The target is a BapA/Bap/LapF family prefix-like domain-containing protein from Klebsiella pneumoniae.

Target sequence: MKNINITAKDTGVKYTVDGNLVNLNTQSVVVLHIKREDISSFSRQGNDLVLKINDGSTLTLKDFFVNDANGHHSDLVLQDDDSGALWWLEGAGTSDAHYSLISDI

Starting nanobody, numbered sequentially along the chain: QVQLVESGGGLVQAGGSLRLSCAASGFTVDDYLMAWYRQAPGKEREWVAAILPYSPYTKYADSVKGRFTISRDNAKNTVYLQMNSLKPEDTAVYYCYVKNSGRYWGQGTQVTVSA

Modelled complex:
């Protein structure tokens, strides 16, 4: 996957990575340029968030579920590049996982 | 019971600044996505800015990017919108917004920017 945008929660520092395995050095907000419907599934594997893409590829966000000192883990946001909509994944790794719209077009 | 109370609106000259406040009760502002919307006369309500829970991650409408800043103060349970370099087209009623079990709006605060 290309153009994965990462914001470190503690510093606000932003960077971009490409690949199918992303190492998160600290709790982060991860933005993927992909539509919600293009992800077939997601699952928790230990501390990692694993996404299966409809094209058969897999994206692994390593240490996504590692908590900071306040008990908060990283966050996933999906950006629909056609509409500009941003969807935040709430409850990642739980049975209550769902998307909430951050921006409205 | 969810309540949002906006304040800090007023009349300001173009190029000026205002800071809007949204005092929240019935929930903790850090736990939910918080946003600002605005509605100009004769137009549909439009999204302005949002901030994620537990995070410094913010996003802005293109029309305000670089001029407006959303923030929160968890000790005061309050969300702010700092508006700089104001333009006449920023004239609107500004609404604070939260989504938790439902969608909740404040009563709004009027911002008027004179040429």
């Amino acid at each position: 996957m290309k153009n994965i945008n990462i914001t470190a929660k503690d510093t606000g520092v932003k960077y971009t990575v490409d690949g199918n395995l992303v190492n998160l050095n600290t709790q982060s907000v991860v933005v993927l340029h992909i539509k919600r419907e293009d992800i077939s599934s997601f699952s928790r594997q230990g501390n990692d968030l694993v996404l299966k893409i409809n094209d058969g590829s897999t994206l692994t966000l390593k240490d996504f579920f590692v908590n900071d000192a306040n008990g908060h883990h990283s966050d996933l946001v999906l950006q629909d590049d056609d509409s500009g909509a941003l969807w935040w994944l709430e409850g990642a790794g739980t049975s209550d996982a769902h998307y909430s719209l951050i921006s409205d077009i | 019971q969810v309540q949002l109370v906006e304040s800090g609106g007023g009349l300001v000259q173009a190029g000026g600044s205002l800071r809007l406040s949204c005092a929240a009760s019935g929930f903790t502002v850090d736990d939910y996505l918080m946003a600002w919307y605005r509605q100009a006369p004769g137009k549909e309500r439009e999204w302005v800015a949002a901030i994620l829970p537990y995070s410094p991650y913010t996003k802005y409408a293109d029309s305000v990017k670089g001029r407006f800043t959303i923030s929160r103060d968890n000790a005061k349970n309050t969300v702010y919108l700092q508006m700089n370099s104001l333009k006449p087209e920023d004239t609107a009623v500004y609404y604070c917004y939260v989504k938790n079990s439902g969608r909740y709006w404040g009563q709004g605060t009027q911002v008027t920017v004179s040429a």

Binding was never measured here, so every structure and outcome below is a computed prediction.

What happens to binding when the nanobody takes the substitution A50→I? It is predicted to stay about the same. In CDR2, A50 only grazes the target's I102, and the larger isoleucine rests against it. However, binder L33 loses contact with target W88, and binder L52 with target I102. The gain and losses may cancel, and A50 stays.

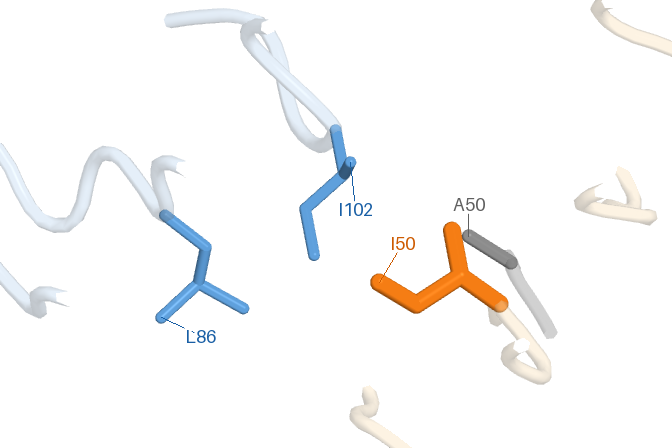
A50→I beside target L86 and I102, with the old side chain gray, the new one orange and target residues blue. Throughout, dashed lines are the polar contacts of just the one model drawn; the text follows the consensus of the predictions, so the two can differ.

How does L52→H look for binding? Poor: predicted binding deteriorates. This CDR2 leucine lies against the target's V29, W88 and I102, a hydrophobic patch that plausibly suits a polar imidazole ring less well. The variant cannot be placed reliably on the target, so histidine's contacts are unknown. Leucine is kept.

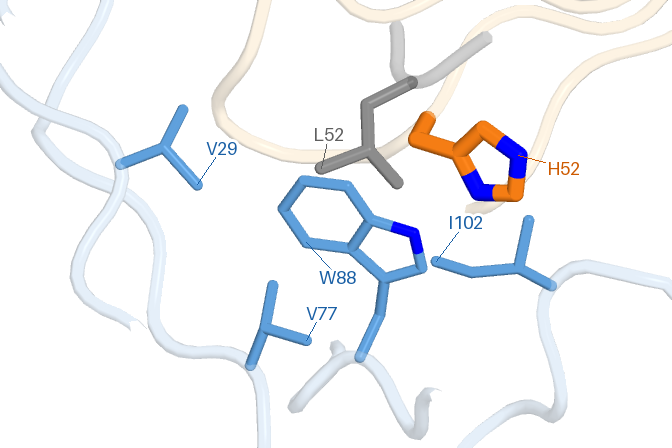
L52→H with target V29, V77, W88 and I102.

Are A50→V, L52→I and Y54→Q worth making together? Probably not; binding is predicted to fall. The original CDR2 residues span the site, from A50 near target I102, through L52 on the hydrophobic patch, to Y54 against target H72. The substitutions add branching close to the backbone at two positions and remove a ring at the third. With no dependable pose, none can be singled out, and all are dropped.

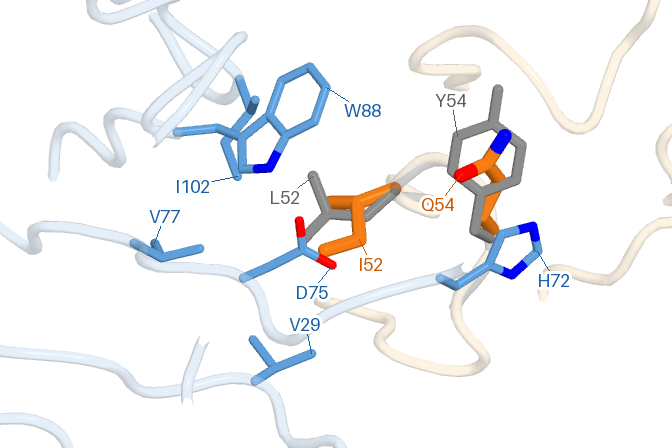
L52→I and Y54→Q among target V29, H72, W88 and I102.

Does P53→M raise, lower or preserve binding? It lowers it, according to the prediction. P53 sits against the target's W88, and its ring also restricts the CDR2 backbone. Methionine is hydrophobic too, but long and flexible, so it may supply neither the compact fit nor the restraint. Its placement is uncertain, and proline remains.

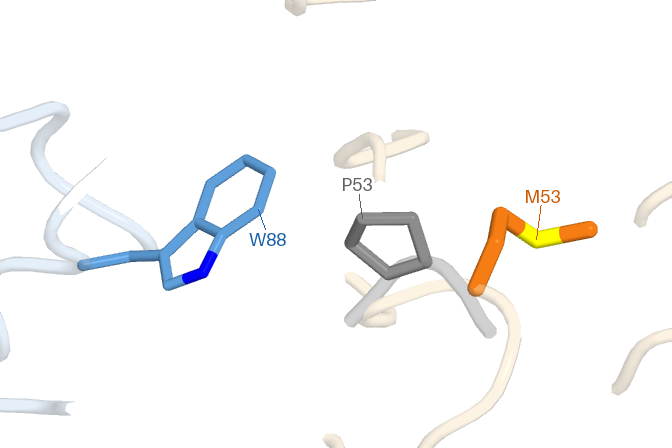
P53→M next to target W88.

What is the effect of P56→G? Predicted binding is impaired. This second CDR2 proline leans on the target's K9. Glycine removes the side chain and frees the backbone, and either could be costly, though the variant yields no trustworthy arrangement to check. The working design is still the starting nanobody.

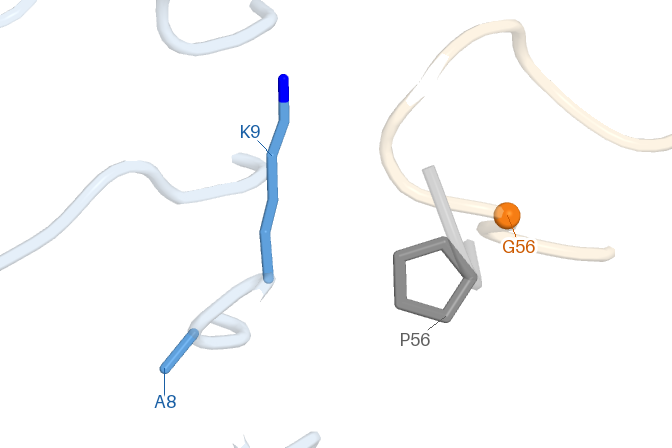
P56→G near target A8 and K9.

How does the neighbouring substitution S55→L fare? Poorly, with weaker binding expected. The binder's small, polar S55 also touches target K9. Leucine may be too bulky or too greasy for a spot beside that charged residue, but the model does not settle on a pose that would tell us. Serine stays.

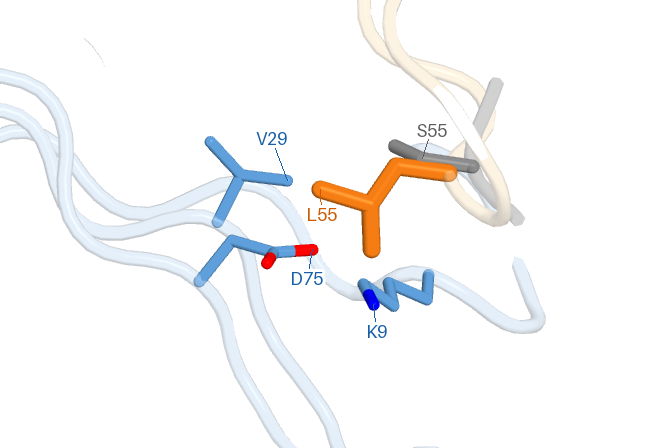
S55→L laid onto the earlier design's pose, with target K9, V29 and D75.

Is P56→L worth making? Probably, yes: a gain in binding is predicted. Where proline simply rested on target K9, leucine forms a backbone-to-backbone hydrogen bond with it and lies against target T11. Proline has no backbone NH to donate, so replacing it opens up new bonding options. Glycine has that NH too and did worse, which suggests that leucine's side chain matters as well. L56 enters the working design.

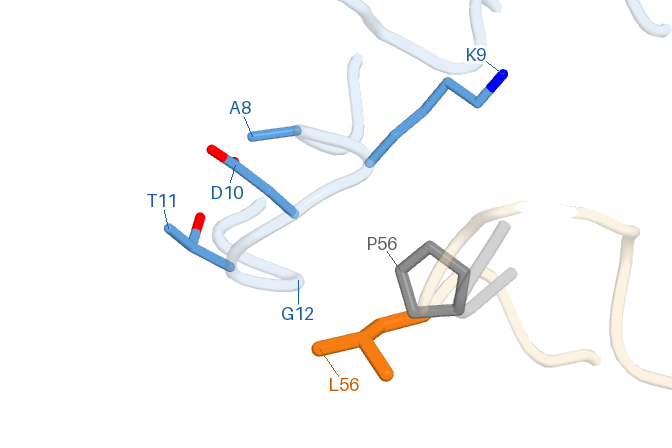
P56→L along the target stretch from A8 to G12.

Do L33→A, P53→Y and Y57→H together strengthen, weaken or preserve binding? They weaken it greatly in the prediction. In the working design, L33 of CDR1 touches target W88 and I102, P53 touches target W88, and Y57 of CDR2 covers target T7, V29 and V31. This design shrinks the first, enlarges the second and makes the third smaller and more polar. It has no reliable pose, the blame cannot be divided, and it is set aside.

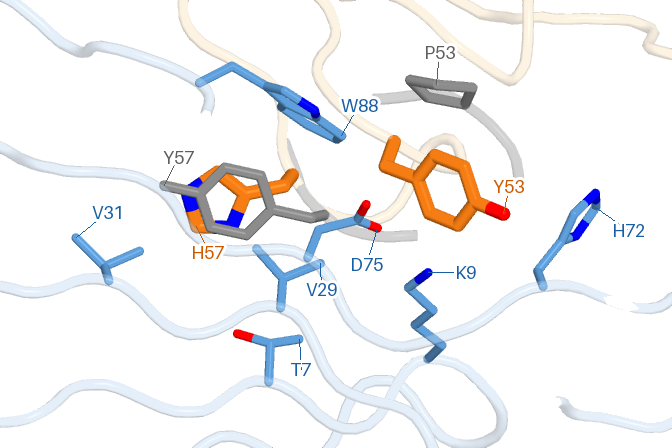
P53→Y and Y57→H with target T7, V29, V31 and W88.

What comes of combining L33→F, L56→V and Y57→F? Predicted binding is severely impaired. The substitutions look mild, but they put a rigid ring where the binder meets target W88 and I102, shorten the side chain against target T11, and remove the hydroxyl from the ring over target V29 and V31. The new contacts cannot be established, and a joint loss does not show that each substitution is harmful. None is adopted here.

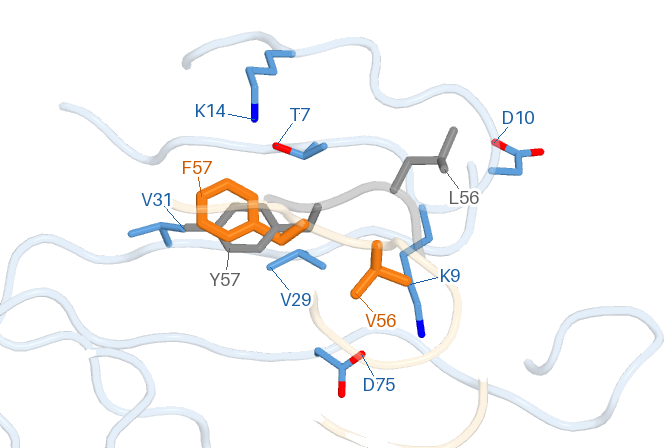
L56→V and Y57→F laid onto the earlier design's pose, with target T7, K9, D10, V29 and V31.

How does L56→W look? Poor; modelled binding declines. Leucine combines its backbone bond to target K9 with contact on target T11, whereas the tryptophan variant finds no convincing placement. Since glycine also did badly here, a reasonable inference is that this target loop prefers a medium-sized side chain. L56 is retained.

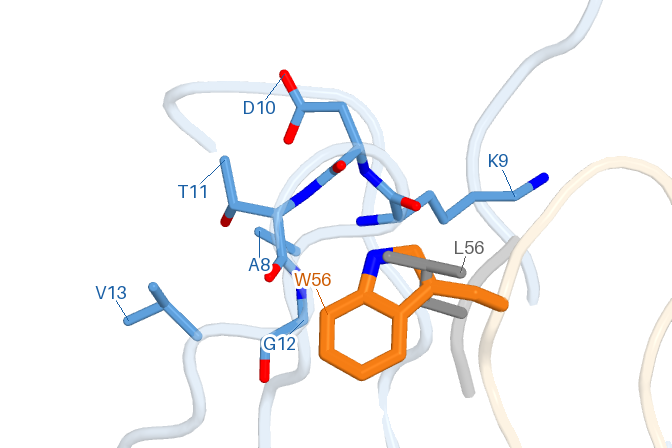
L56→W beside target K9, D10, T11 and G12.

Would Y54→H be worthwhile? Probably so, as binding is predicted to improve. Tyrosine lies against the target's H72, and histidine does the same, so the contacts do not explain the gain. A smaller ring with polar nitrogens may simply fit better beside the target's own histidine. H54 joins L56 in the working design.

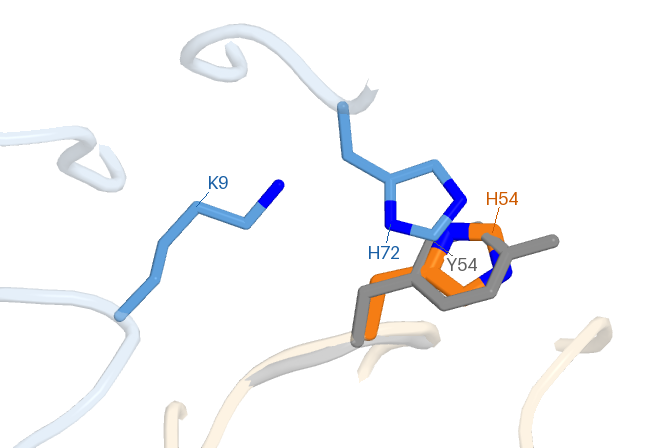
Y54→H with target K9 and H72.

Is binding raised, lowered or preserved by A50→E, Y57→A and T58→N? It is predicted to be lowered sharply. Binder A50 and T58 only brush target I102 and K14 respectively, while Y57 covers target T7, V29 and V31. Stripping away that ring and putting a charge near an isoleucine are both plausible costs, but they arrive together and the pose is unresolved. All three are discarded.

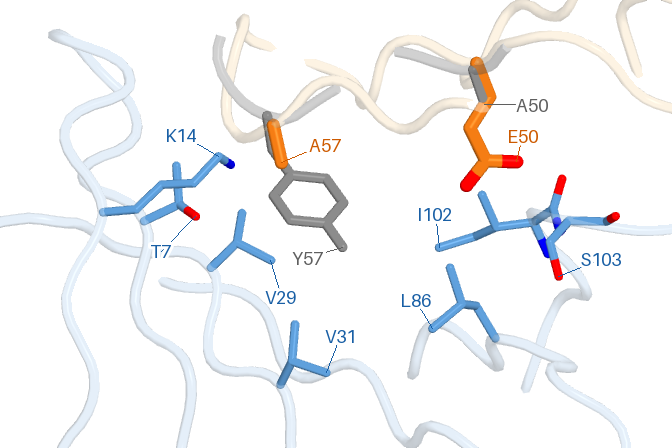
Y57→A and A50→E laid onto the earlier design's pose, with target T7, V29, V31 and I102.

What do H54→W, S55→D and L56→Y do to binding? They impair it heavily, the model predicts. These consecutive CDR2 residues meet target H72 and the target loop, where L56 bonds to K9 and now touches D10 as well as T11. Two larger rings and a negative charge may be more than this short segment can accommodate. Without a credible pose the cause stays open, and the working design stands.

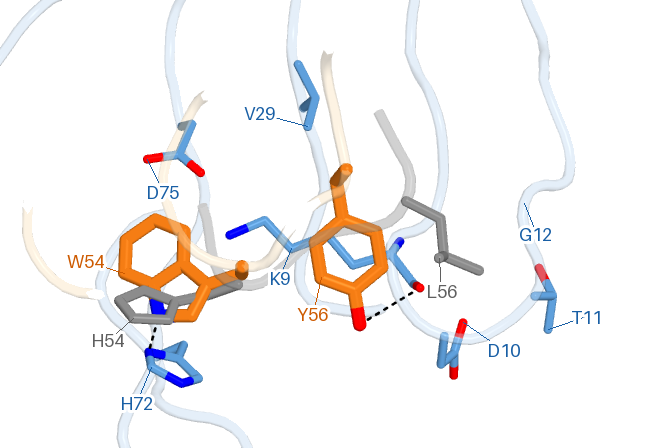
L56→Y and H54→W among target K9, D10, T11 and H72.

How are the prospects for P53→W? Very poor: predicted binding drops steeply. Proline touches only target W88. Tryptophan reaches target K9, V29, D75, V77, W88 and I102, and hydrogen bonds to D75, but the nanobody now sits differently on the target. The large ring probably cannot fit the original arrangement, so a residue can gain contacts while the design as a whole suffers. P53 stays.

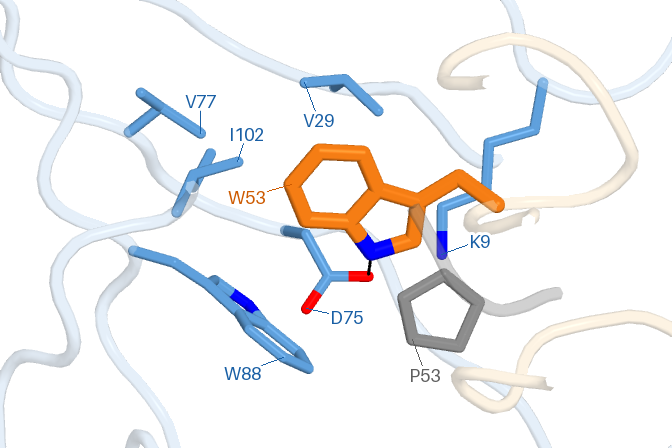
P53→W with target K9, V29, D75, V77, W88 and I102.

Is L33→F worth having on its own? Probably not; a fall in binding is predicted. By now the binder's L33 rests on target I102 alone, and phenylalanine touches the same residue. The contacts offer no explanation for the loss, though they do show that the extra bulk finds no new partner. Leucine is kept.

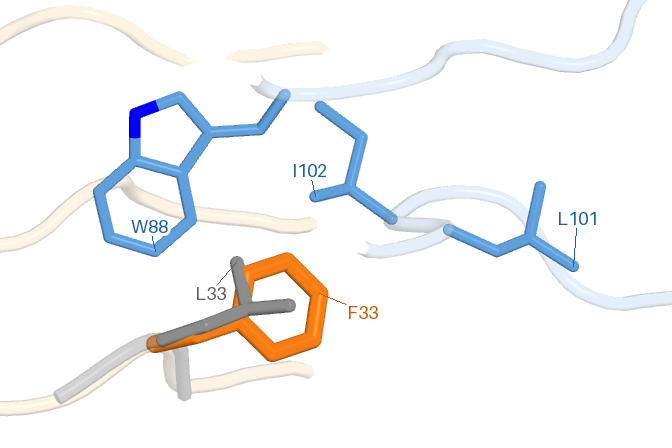
L33→F near target W88, L101 and I102.

Do L33→Y, Y57→F and K59→T raise, lower or preserve binding? They raise it greatly in the prediction. Like leucine, Y33 lies against target I102, but it also hydrogen bonds to that residue's backbone and reaches target I105. F57 keeps tyrosine's contacts with target T7, V29 and V31, and T59 in CDR2 replaces lysine against target L86. CDR3 joins in as well: binder Y97 bonds to the backbone of target I105, and both Y97 and binder K99 press against that residue. Binder L52 loses its contact with target V29.

Because phenylalanine at 33 did worse, tyrosine's hydroxyl is an appealing explanation, but no design separates it from the other two substitutions. All three pass into the working design.

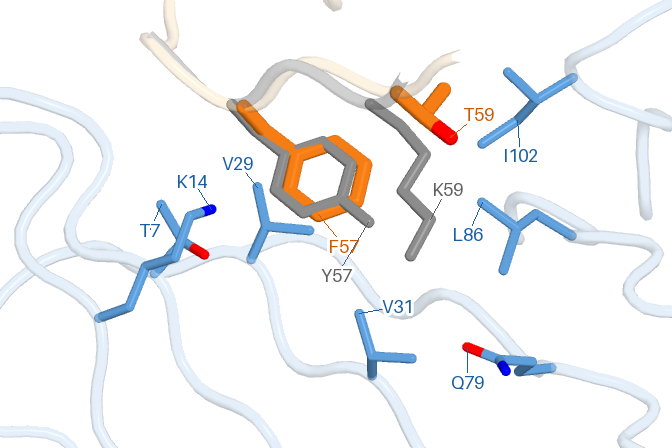
Y57→F and K59→T with target T7, V29, V31 and L86.

What is the outcome of S55→E? Predicted binding is badly impaired. Serine touches target K9, while glutamate forms a salt bridge with it and extends to target V29 and D75. That brings its negative charge close to the like charge of D75. Binder L56 also loses its backbone bond to target K9 and its contact with target D10. Repulsion and crowding probably outweigh the salt bridge, and S55 remains.

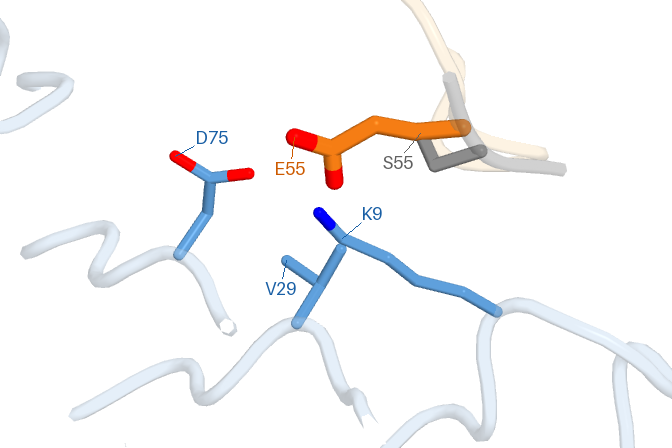
S55→E with target K9, V29 and D75.

How does S55→T look for binding? Unremarkable, with little change predicted. Threonine keeps serine's contact with target K9 and adds target V29, while binder L56 again loses its bond to target K9 and its contact with target D10. Glutamate caused the same losses and fared far worse, which points to its charge or length as the greater problem. Serine is kept.

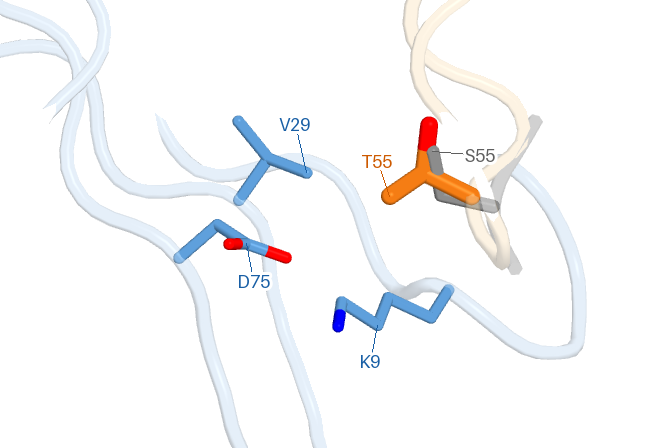
S55→T with target K9, V29 and D75.

The best design overall carries L33→Y, Y54→H, P56→L, Y57→F and K59→T. It is predicted to bind far better than the starting nanobody, and its interface is modelled with confidence.

Its sequence: QVQLVESGGGLVQAGGSLRLSCAASGFTVDDYYMAWYRQAPGKEREWVAAILPHSLFTTYADSVKGRFTISRDNAKNTVYLQMNSLKPEDTAVYYCYVKNSGRYWGQGTQVTVSA

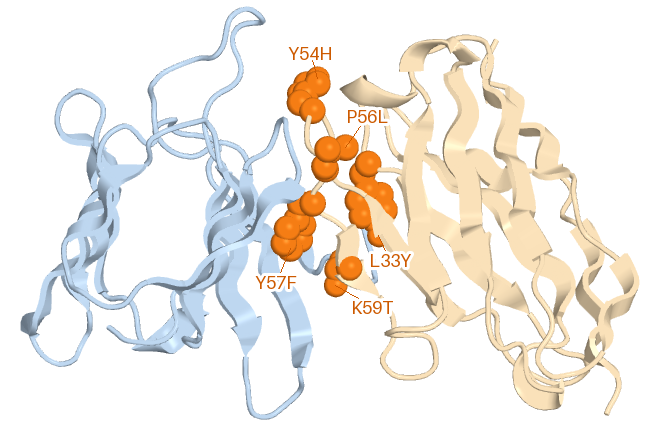
The whole final complex, with the target pale blue, the binder pale orange and the side chains that differ from the start as orange spheres.

What, then, does this target want from a binder? The predictions favor a hydrophobic centre with hydrogen bonds around it. In the centre, binder L52 and the compact P53 meet target W88, F57 covers target T7, V29 and V31, and T59 rests on target L86. On one side, a medium-sized leucine at binder position 56 lies along target D10, T11 and G12 and bonds backbone to backbone with K9. Next to it, position 55 suits a small, uncharged serine or threonine, and position 54 a histidine, which in the best design hydrogen bonds to target H72.

At the target's C-terminal end, binder Y33 and Y97 bond to the backbone of I102 and I105 respectively, supported by binder K99 against I105 and framework W47 against target S103. The support for Y33, F57 and T59 applies to them as a set.

The predictions argue against histidine at binder position 52, methionine or tryptophan at 53, leucine or glutamate at 55, glycine or tryptophan at 56, and phenylalanine at 33. More generally, they favor avoiding negative charge near target D75, and bulk that gains contacts by shifting the nanobody out of position.